The target is the CCR4-Not complex component Not1 C-terminal domain-containing protein.

Target sequence: MHWRYLFLNAIANQLRYPNSHTHYFSCTMLYLFAEANTEAIQEQITRVLLERLIVNRPHPWGLLITFIELIKNPAFKFWNHEFVHCAPEIEKLFQSVAQCCMGQKQAQQVMEGSGAS

Starting minibinder sequence: MSKEGLKAFQIFLKKILKLFDNSDDDEKAFKELVRLFKEMKKGVSDDDDEEFKEIVKDFKSALKTLKEFLKENGIDVSDDELFNDN

Predicted starting complex, target first:
């Protein structure tokens, strides 16, 4: 629990400062999400990104791009995971962040791809 | 990034995923991360792959940050020459 979460936070620190390598750390987070064997790892990755996006204003560019790719690209099936829908407050939080990141119309389209509503 | 650098990086990430699944001990996990990082560096000849060199530098910084996070959480891992500045 401690080292995995702390490692993911250390990687996320590299996404705060735009530089020529930000895309590799972004790809690292996305790769770990896509290839993870358990939803627990996928949830931790999402939590690390979301926590930093909520706290930091204006949103750090690398974190923003990584989260947008995660929730927008259907290959990750982000909105199909149980941890996204586990509580109304959490689902509303994800919806709010998605709207801030990509606008209301596009966020609604991405969330409707889940087929749950 | 060179084909050799990209391959070494992908192998490193796959091994990190296995470590995520199999590690219960934070100090042991950190030592294994450092070992895997050194293995990734060793697998690439250091010629003109400037992009790989910068990724290695940035991951070293991330491991240094993780060491400090572990220390803040009461887990003091042994020093490694990897973290010496200079």

Nothing here was measured: all structures and effects on binding were computed predictions.

## Trial 1: L13 and L33

The binder's L13 lay against the target's T28 and Y31, and its L33 against target F7. With L13->F/L33->G, recognition was predicted to deteriorate sharply. No reliable complex emerged. Glycine may have weakened helix 2 while removing the contact with target F7, but its effect was not isolated.

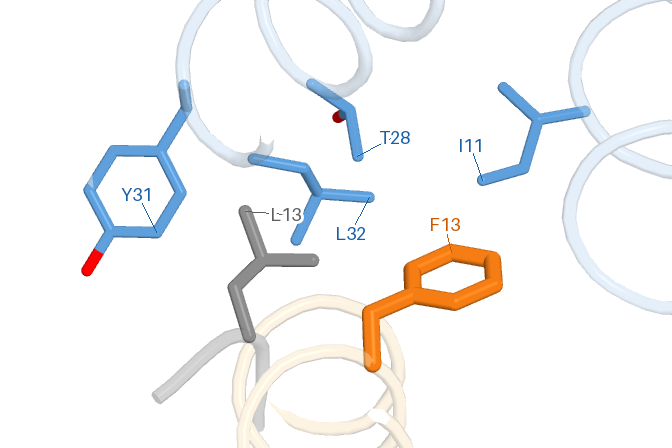
L13->F near target I11, T28, Y31 and L32, with the old side chain gray, the new one orange and target residues blue. In every panel, a dashed line is a polar contact in that particular model; the text goes by what most predictions agree on, which may be fewer bonds.

## Trial 2: L13 and L66

L13->F/L66->M replaced leucines touching target T28 and Y31, and target L6 and F7, respectively. Predicted binding came out weaker than for the baseline, still the starting design. F13 left Y31 and spread over the target's F7, I11, Y24, T28 and L32, while M66 traded target F7 for W3. Binder D26 and E51 lost their hydrogen bonds, suggesting that the new packing unsettled the fit elsewhere.

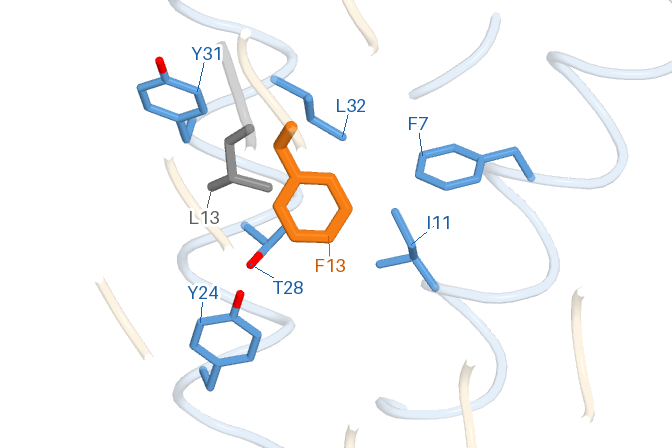
L13->F among target F7, I11, Y24, T28, Y31 and L32.

## Trial 3: F20, D26 and L33

Binder F20 nestled among target W3, R4, F7, L8, L32 and I41; D26 hydrogen-bonded to the backbone of target W3, and L33 touched target F7. The substitutions were F20->D/D26->Q/L33->Q, and the computed outcome was a steep decline. The binder could not be placed confidently, plausibly because charged and polar groups suited this hydrophobic surface poorly.

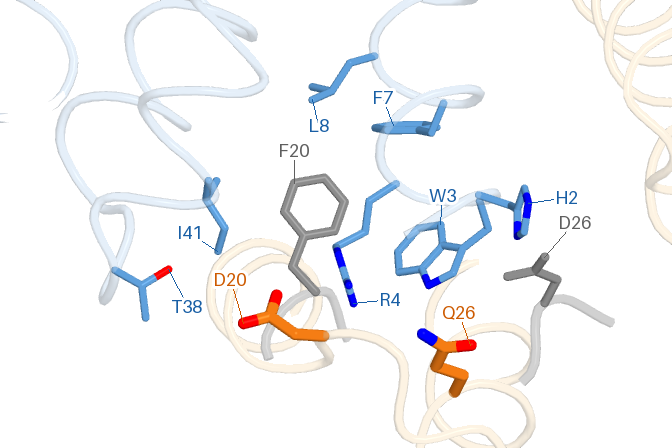
F20->D/D26->Q overlaid on the baseline pose, near target W3, R4, F7 and I41.

## Trial 4: L13 and F20

L13->N/F20->Y altered the contact with target T28 and Y31 and the ring beside target F7 and L8. The prediction was unfavorable. Both residues kept their neighbors and added hydrogen bonds, N13 to target T28 and Y20 to the backbone of target R4. Those bonds may not have repaid the cost of stripping water from polar groups.

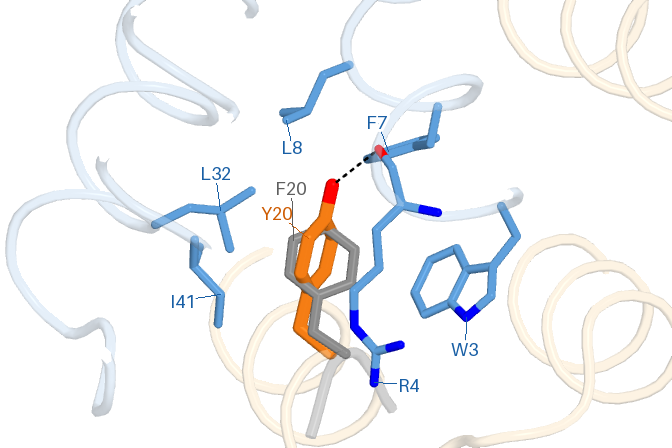
F20->Y among target W3, R4, F7, L8, L32 and I41.

## Trial 5: A29 and E51

Binder A29 rested on target W3, and E51 hydrogen-bonded to target Y24. The A29->V/E51->K variant's modelled engagement faded badly, leaving no dependable pose. Valine might have crowded the tryptophan, and lysine could not accept the tyrosine's hydrogen bond; either could have contributed.

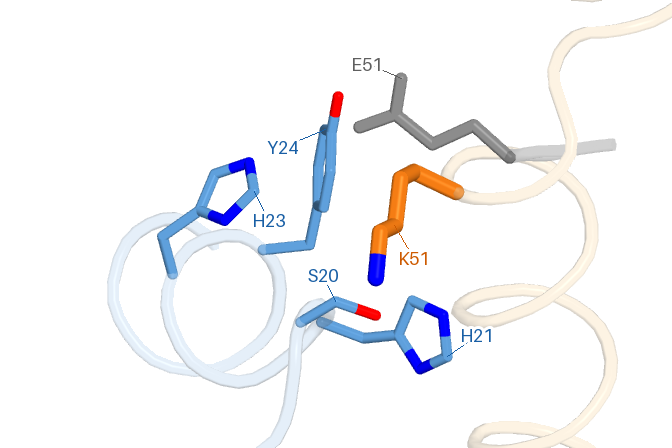
E51->K overlaid on the baseline pose, near target S20, H21, H23 and Y24.

## Trial 6: D58, S61 and L66

On binder helix 3, D58 hydrogen-bonded to the target's H21 and touched its F25, S61 grazed its Q14, and L66 met its L6 and F7. D58->A/S61->E/L66->F was predicted to make a tighter partner, and became the baseline.

A58 packed against target H21 and F25, E61 stayed peripheral, and F66 added target W3 to the leucine's contacts. Binder N73 also reached target L6. Better nonpolar packing may have outweighed the hydrogen bonds lost at binder positions 26 and 58, though no single substitution could be credited.

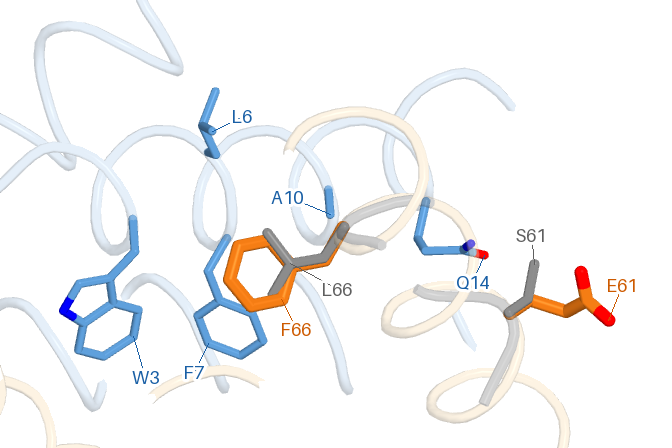
L66->F/S61->E with target W3, L6, F7, A10 and Q14.

## Trial 7: D21 and F52

Binder D21 hydrogen-bonded to target N37, while F52 had no consistent contact. With D21->E/F52->M, recognition was expected to continue essentially unaltered, so the baseline stood. E21 additionally bonded to the backbone of target N37, and M52 stayed uninvolved. An extra bond to a loop perhaps offered little in competition with water.

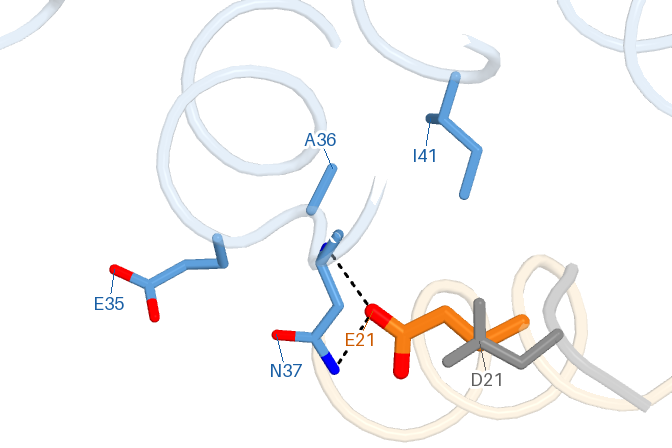
D21->E beside target E35, A36, N37 and I41.

## Trial 8: F9, L13 and F20

Along binder helix 1, F9 skimmed target Y24 and T28, L13 met target T28 and Y31, and F20 filled the patch around target F7 and L8. With F9->M/L13->W/F20->V, computed binding came out far weaker. There was no trustworthy pose to inspect, but excess bulk at 13 and too little at 20 were plausible causes.

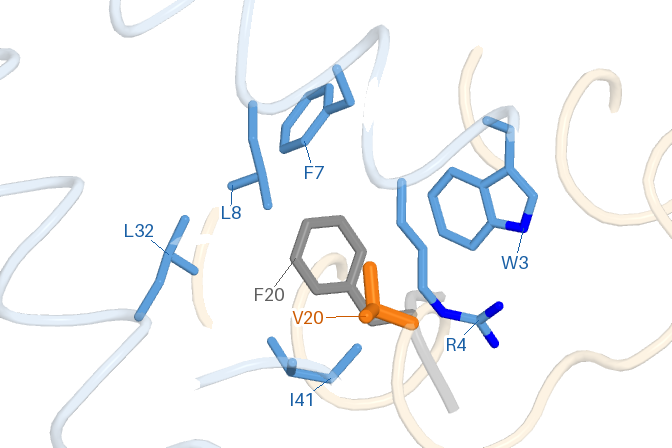
F20->V with target W3, R4, F7, L8, L32 and I41.

## Trial 9: I55 and F59

Binder I55 touched target H21 and Y24, and F59 touched target F25. The change was I55->M/F59->L; the predicted outcome was no appreciable difference, and it was not kept. M55 retained target Y24 and L59 retained target F25, suggesting that other hydrophobic shapes could serve here.

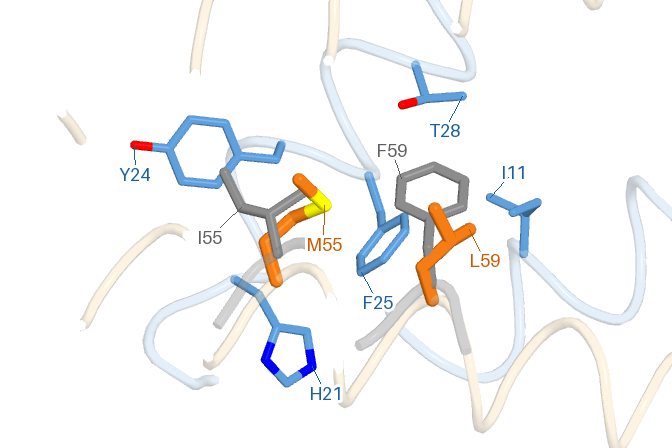
I55->M/F59->L near target H21, Y24 and F25.

## Trial 10: I16, F20 and A29

Binder I16 contacted target F7, A29 contacted target W3, and F20 spanned both and their neighbors. I16->V/F20->H/A29->P was evaluated, and the prediction was neutral, leaving the baseline in place.

V16 and P29 kept their partners, but H20 lost the phenylalanine's packing and made only a backbone hydrogen bond to target W3. Binder D21 and S23 lost hydrogen bonds too. New contacts from binder Q10, L13 and L17 to target Y31, L32 and I41 may have compensated, though the contacts did not fully explain this tolerance.

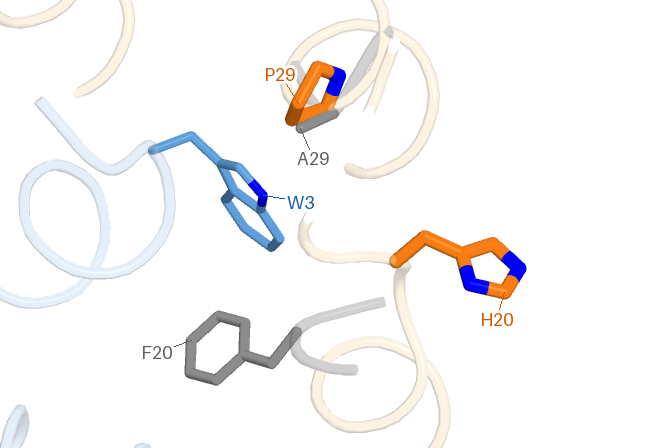
F20->H/A29->P beside target W3, with the old binder overlaid on the new pose.

## Trial 11: D21 and A62

Binder D21 bonded to target N37, while A62 only brushed target A10 and Q14. The D21->E/A62->T variant's predicted engagement intensified, and both substitutions entered the baseline. E21 bonded to the backbone of target N37; T62 packed against the target's A10 and I11 and hydrogen-bonded to its Q14. Since E21 had appeared in a neutral pair, threonine filling a partly polar gap was the likelier explanation, although it was never tested alone.

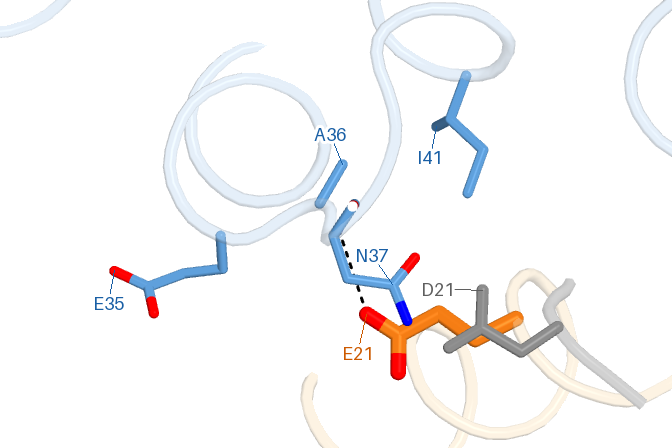
D21->E with target E35, A36, N37 and I41.

## Trial 12: F20 and D25

Binder F20 covered the hydrophobic patch beside target W3, a residue that the binder's loop residue D25 scarcely reached. F20->Q/D25->L was predicted to make a much looser partner. No convincing complex formed, possibly because a flexible amide could not replace the ring's packing.

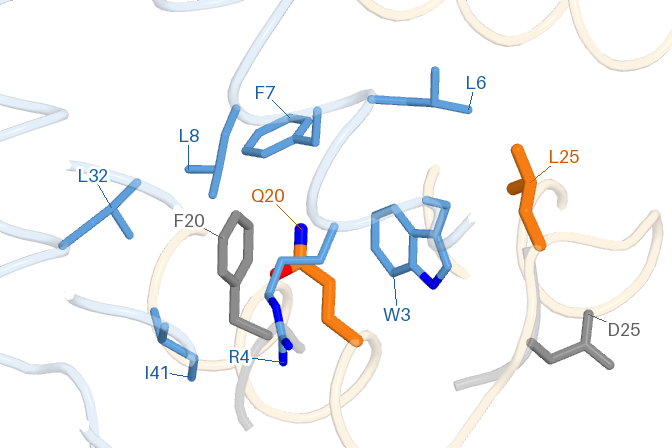
F20->Q/D25->L near target W3, R4, F7, L8 and I41.

## Trial 13: I16 and F69

Binder I16 leaned on target F7, and F69 on target L6, N9 and A10. With I16->P/F69->Y, modelled recognition deteriorated severely, and the pose was uncertain. Proline probably disrupted helix 1, although the added hydroxyl at 69 could not be excluded as a cause.

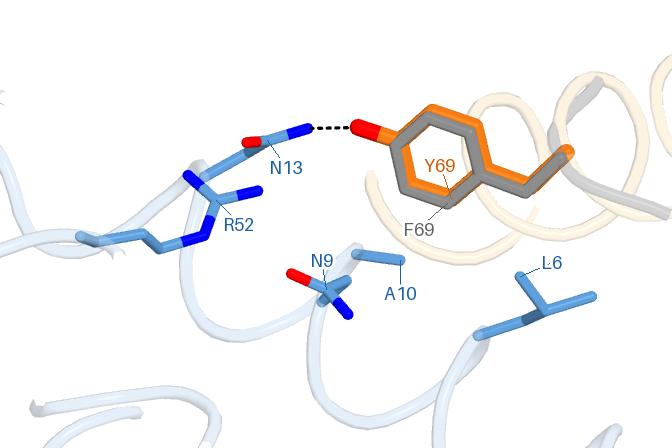
F69->Y near target L6, N9, A10, N13 and R52.

## Trial 14: T65 and F66

Binder T65 touched target A10, and F66 covered target W3, L6 and F7. With T65->I/F66->L, predicted binding came out weaker. I65 kept its partner, but L66 fell short of target W3, and binder S23 and N73 lost contacts with target W3 and L6. This was consistent with a useful role for the ring at 66.

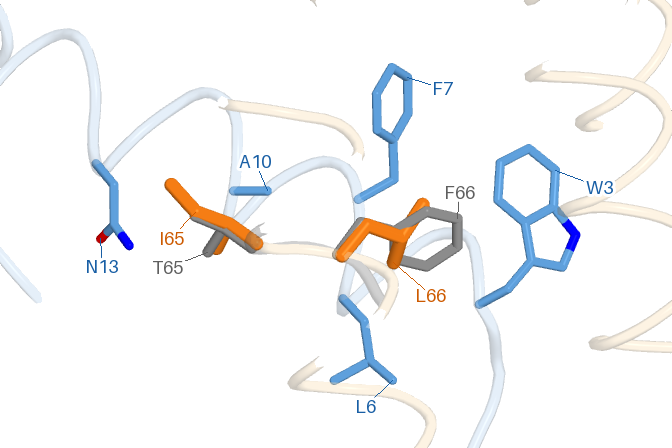
F66->L/T65->I with target W3, L6, F7, A10 and N13.

## Trial 15: L19, E21 and F66

Binder L19 and F66 both touched target W3, while E21 bonded to target N37. The substitutions were L19->G/E21->Y/F66->Y, and the computed outcome was a large decline, without a reliable pose. A helix loosened by glycine, a lost hydrogen bond or a buried hydroxyl could each have contributed.

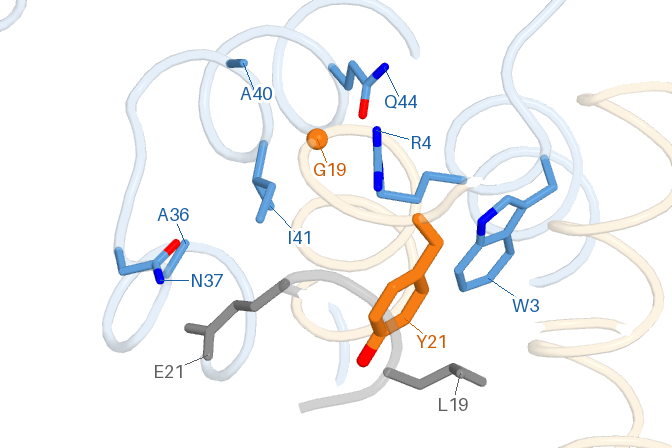
E21->Y/L19->G overlaid on the baseline pose, near target W3, R4, N37 and I41.

## Trial 16: T65 and F66

T65->F/F66->W enlarged the residues facing target A10 and target W3, L6 and F7. The variant's predicted engagement faded greatly. F65 found no stable partner, W66 lost target F7, and binder L17, F20 and A58 each gave up contact elsewhere. The larger rings were probably too bulky to let the helices seat closely.

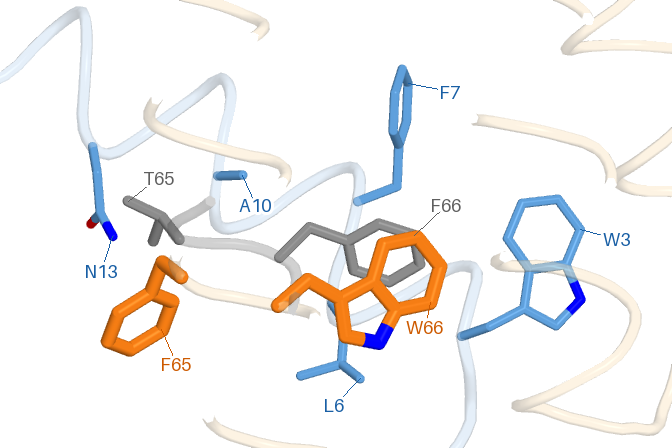
F66->W/T65->F with target W3, L6, F7, A10 and N13.

## Trial 17: L19 and D24

Binder L19 lay against target W3, which D24 only grazed from the binder's loop. L19->V/D24->K was predicted to make a tighter partner, and became the baseline. V19 retained target W3 and K24 reached the target's M1, although binder I16 lost target F7. Lysine's long aliphatic stem may have extended the interface, but the substitutions were not separated.

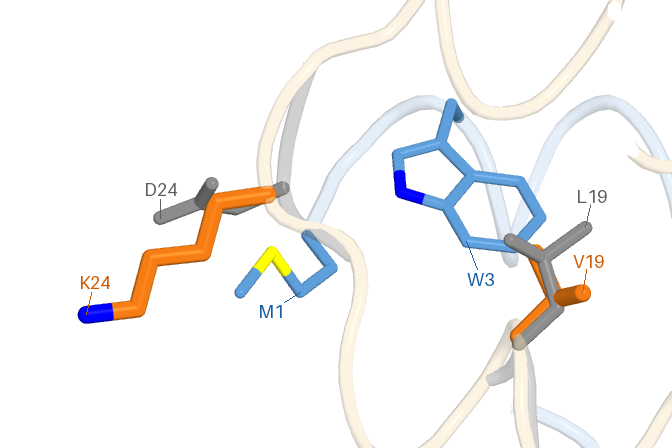
D24->K/L19->V beside target M1 and W3.

## Trial 18: S23 and I55

Binder S23 bonded through its backbone to target W3, and I55 touched target Y24. With S23->V/I55->L, recognition was expected to stay about the same, and the baseline stood. V23 kept the bond, presumably because it needed no particular side chain. L55 added target F25 without evident benefit.

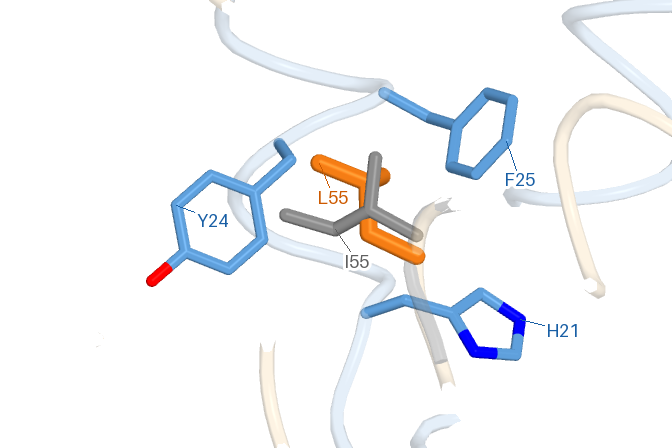
I55->L beside target H21, Y24 and F25.

## What the predictions favored

The best design came from trial 17 and carried L19->V/D21->E/D24->K/D58->A/S61->E/A62->T/L66->F. It had a confidently modelled interface and was predicted to bind far better than the starting design.

Final sequence: MSKEGLKAFQIFLKKILKVFENSKDDEKAFKELVRLFKEMKKGVSDDDDEEFKEIVKAFKETLKTFKEFLKENGIDVSDDELFNDN

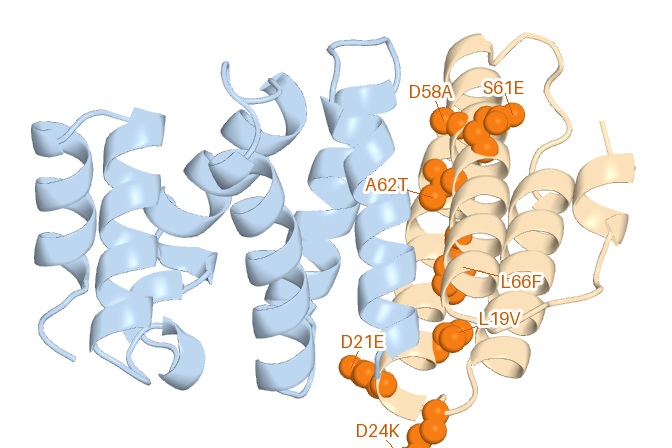
The final complex, with the target pale blue, the binder pale orange and side chains that differ from the start as orange spheres.

The predictions favored hydrophobic cover for the target's W3, L6, F7, L8 and L32, with phenylalanines at binder positions 20 and 66, supported by L13, L17, V19, A29, L33 and F69. They also favored small residues along helix 3: alanine at 58 against target H21 and F25, and threonine at 62 beside target A10, I11 and Q14. At the edges, binder E21 and E51 supplied hydrogen bonds to target N37 and Y24, and K24 reached target M1. Binder positions 55 and 59 tolerated other hydrophobic side chains.

Because substitutions always came in groups, the cautions remained inferences. The predictions disfavored variants that replaced binder L13, carried aspartate, glutamine or valine at 20, placed oversized rings at 65 and 66, or put glycine at 19 or 33 or proline at 16. Histidine at 20 and proline at 29 were tolerated in one combination, so neither polarity nor proline was penalized everywhere.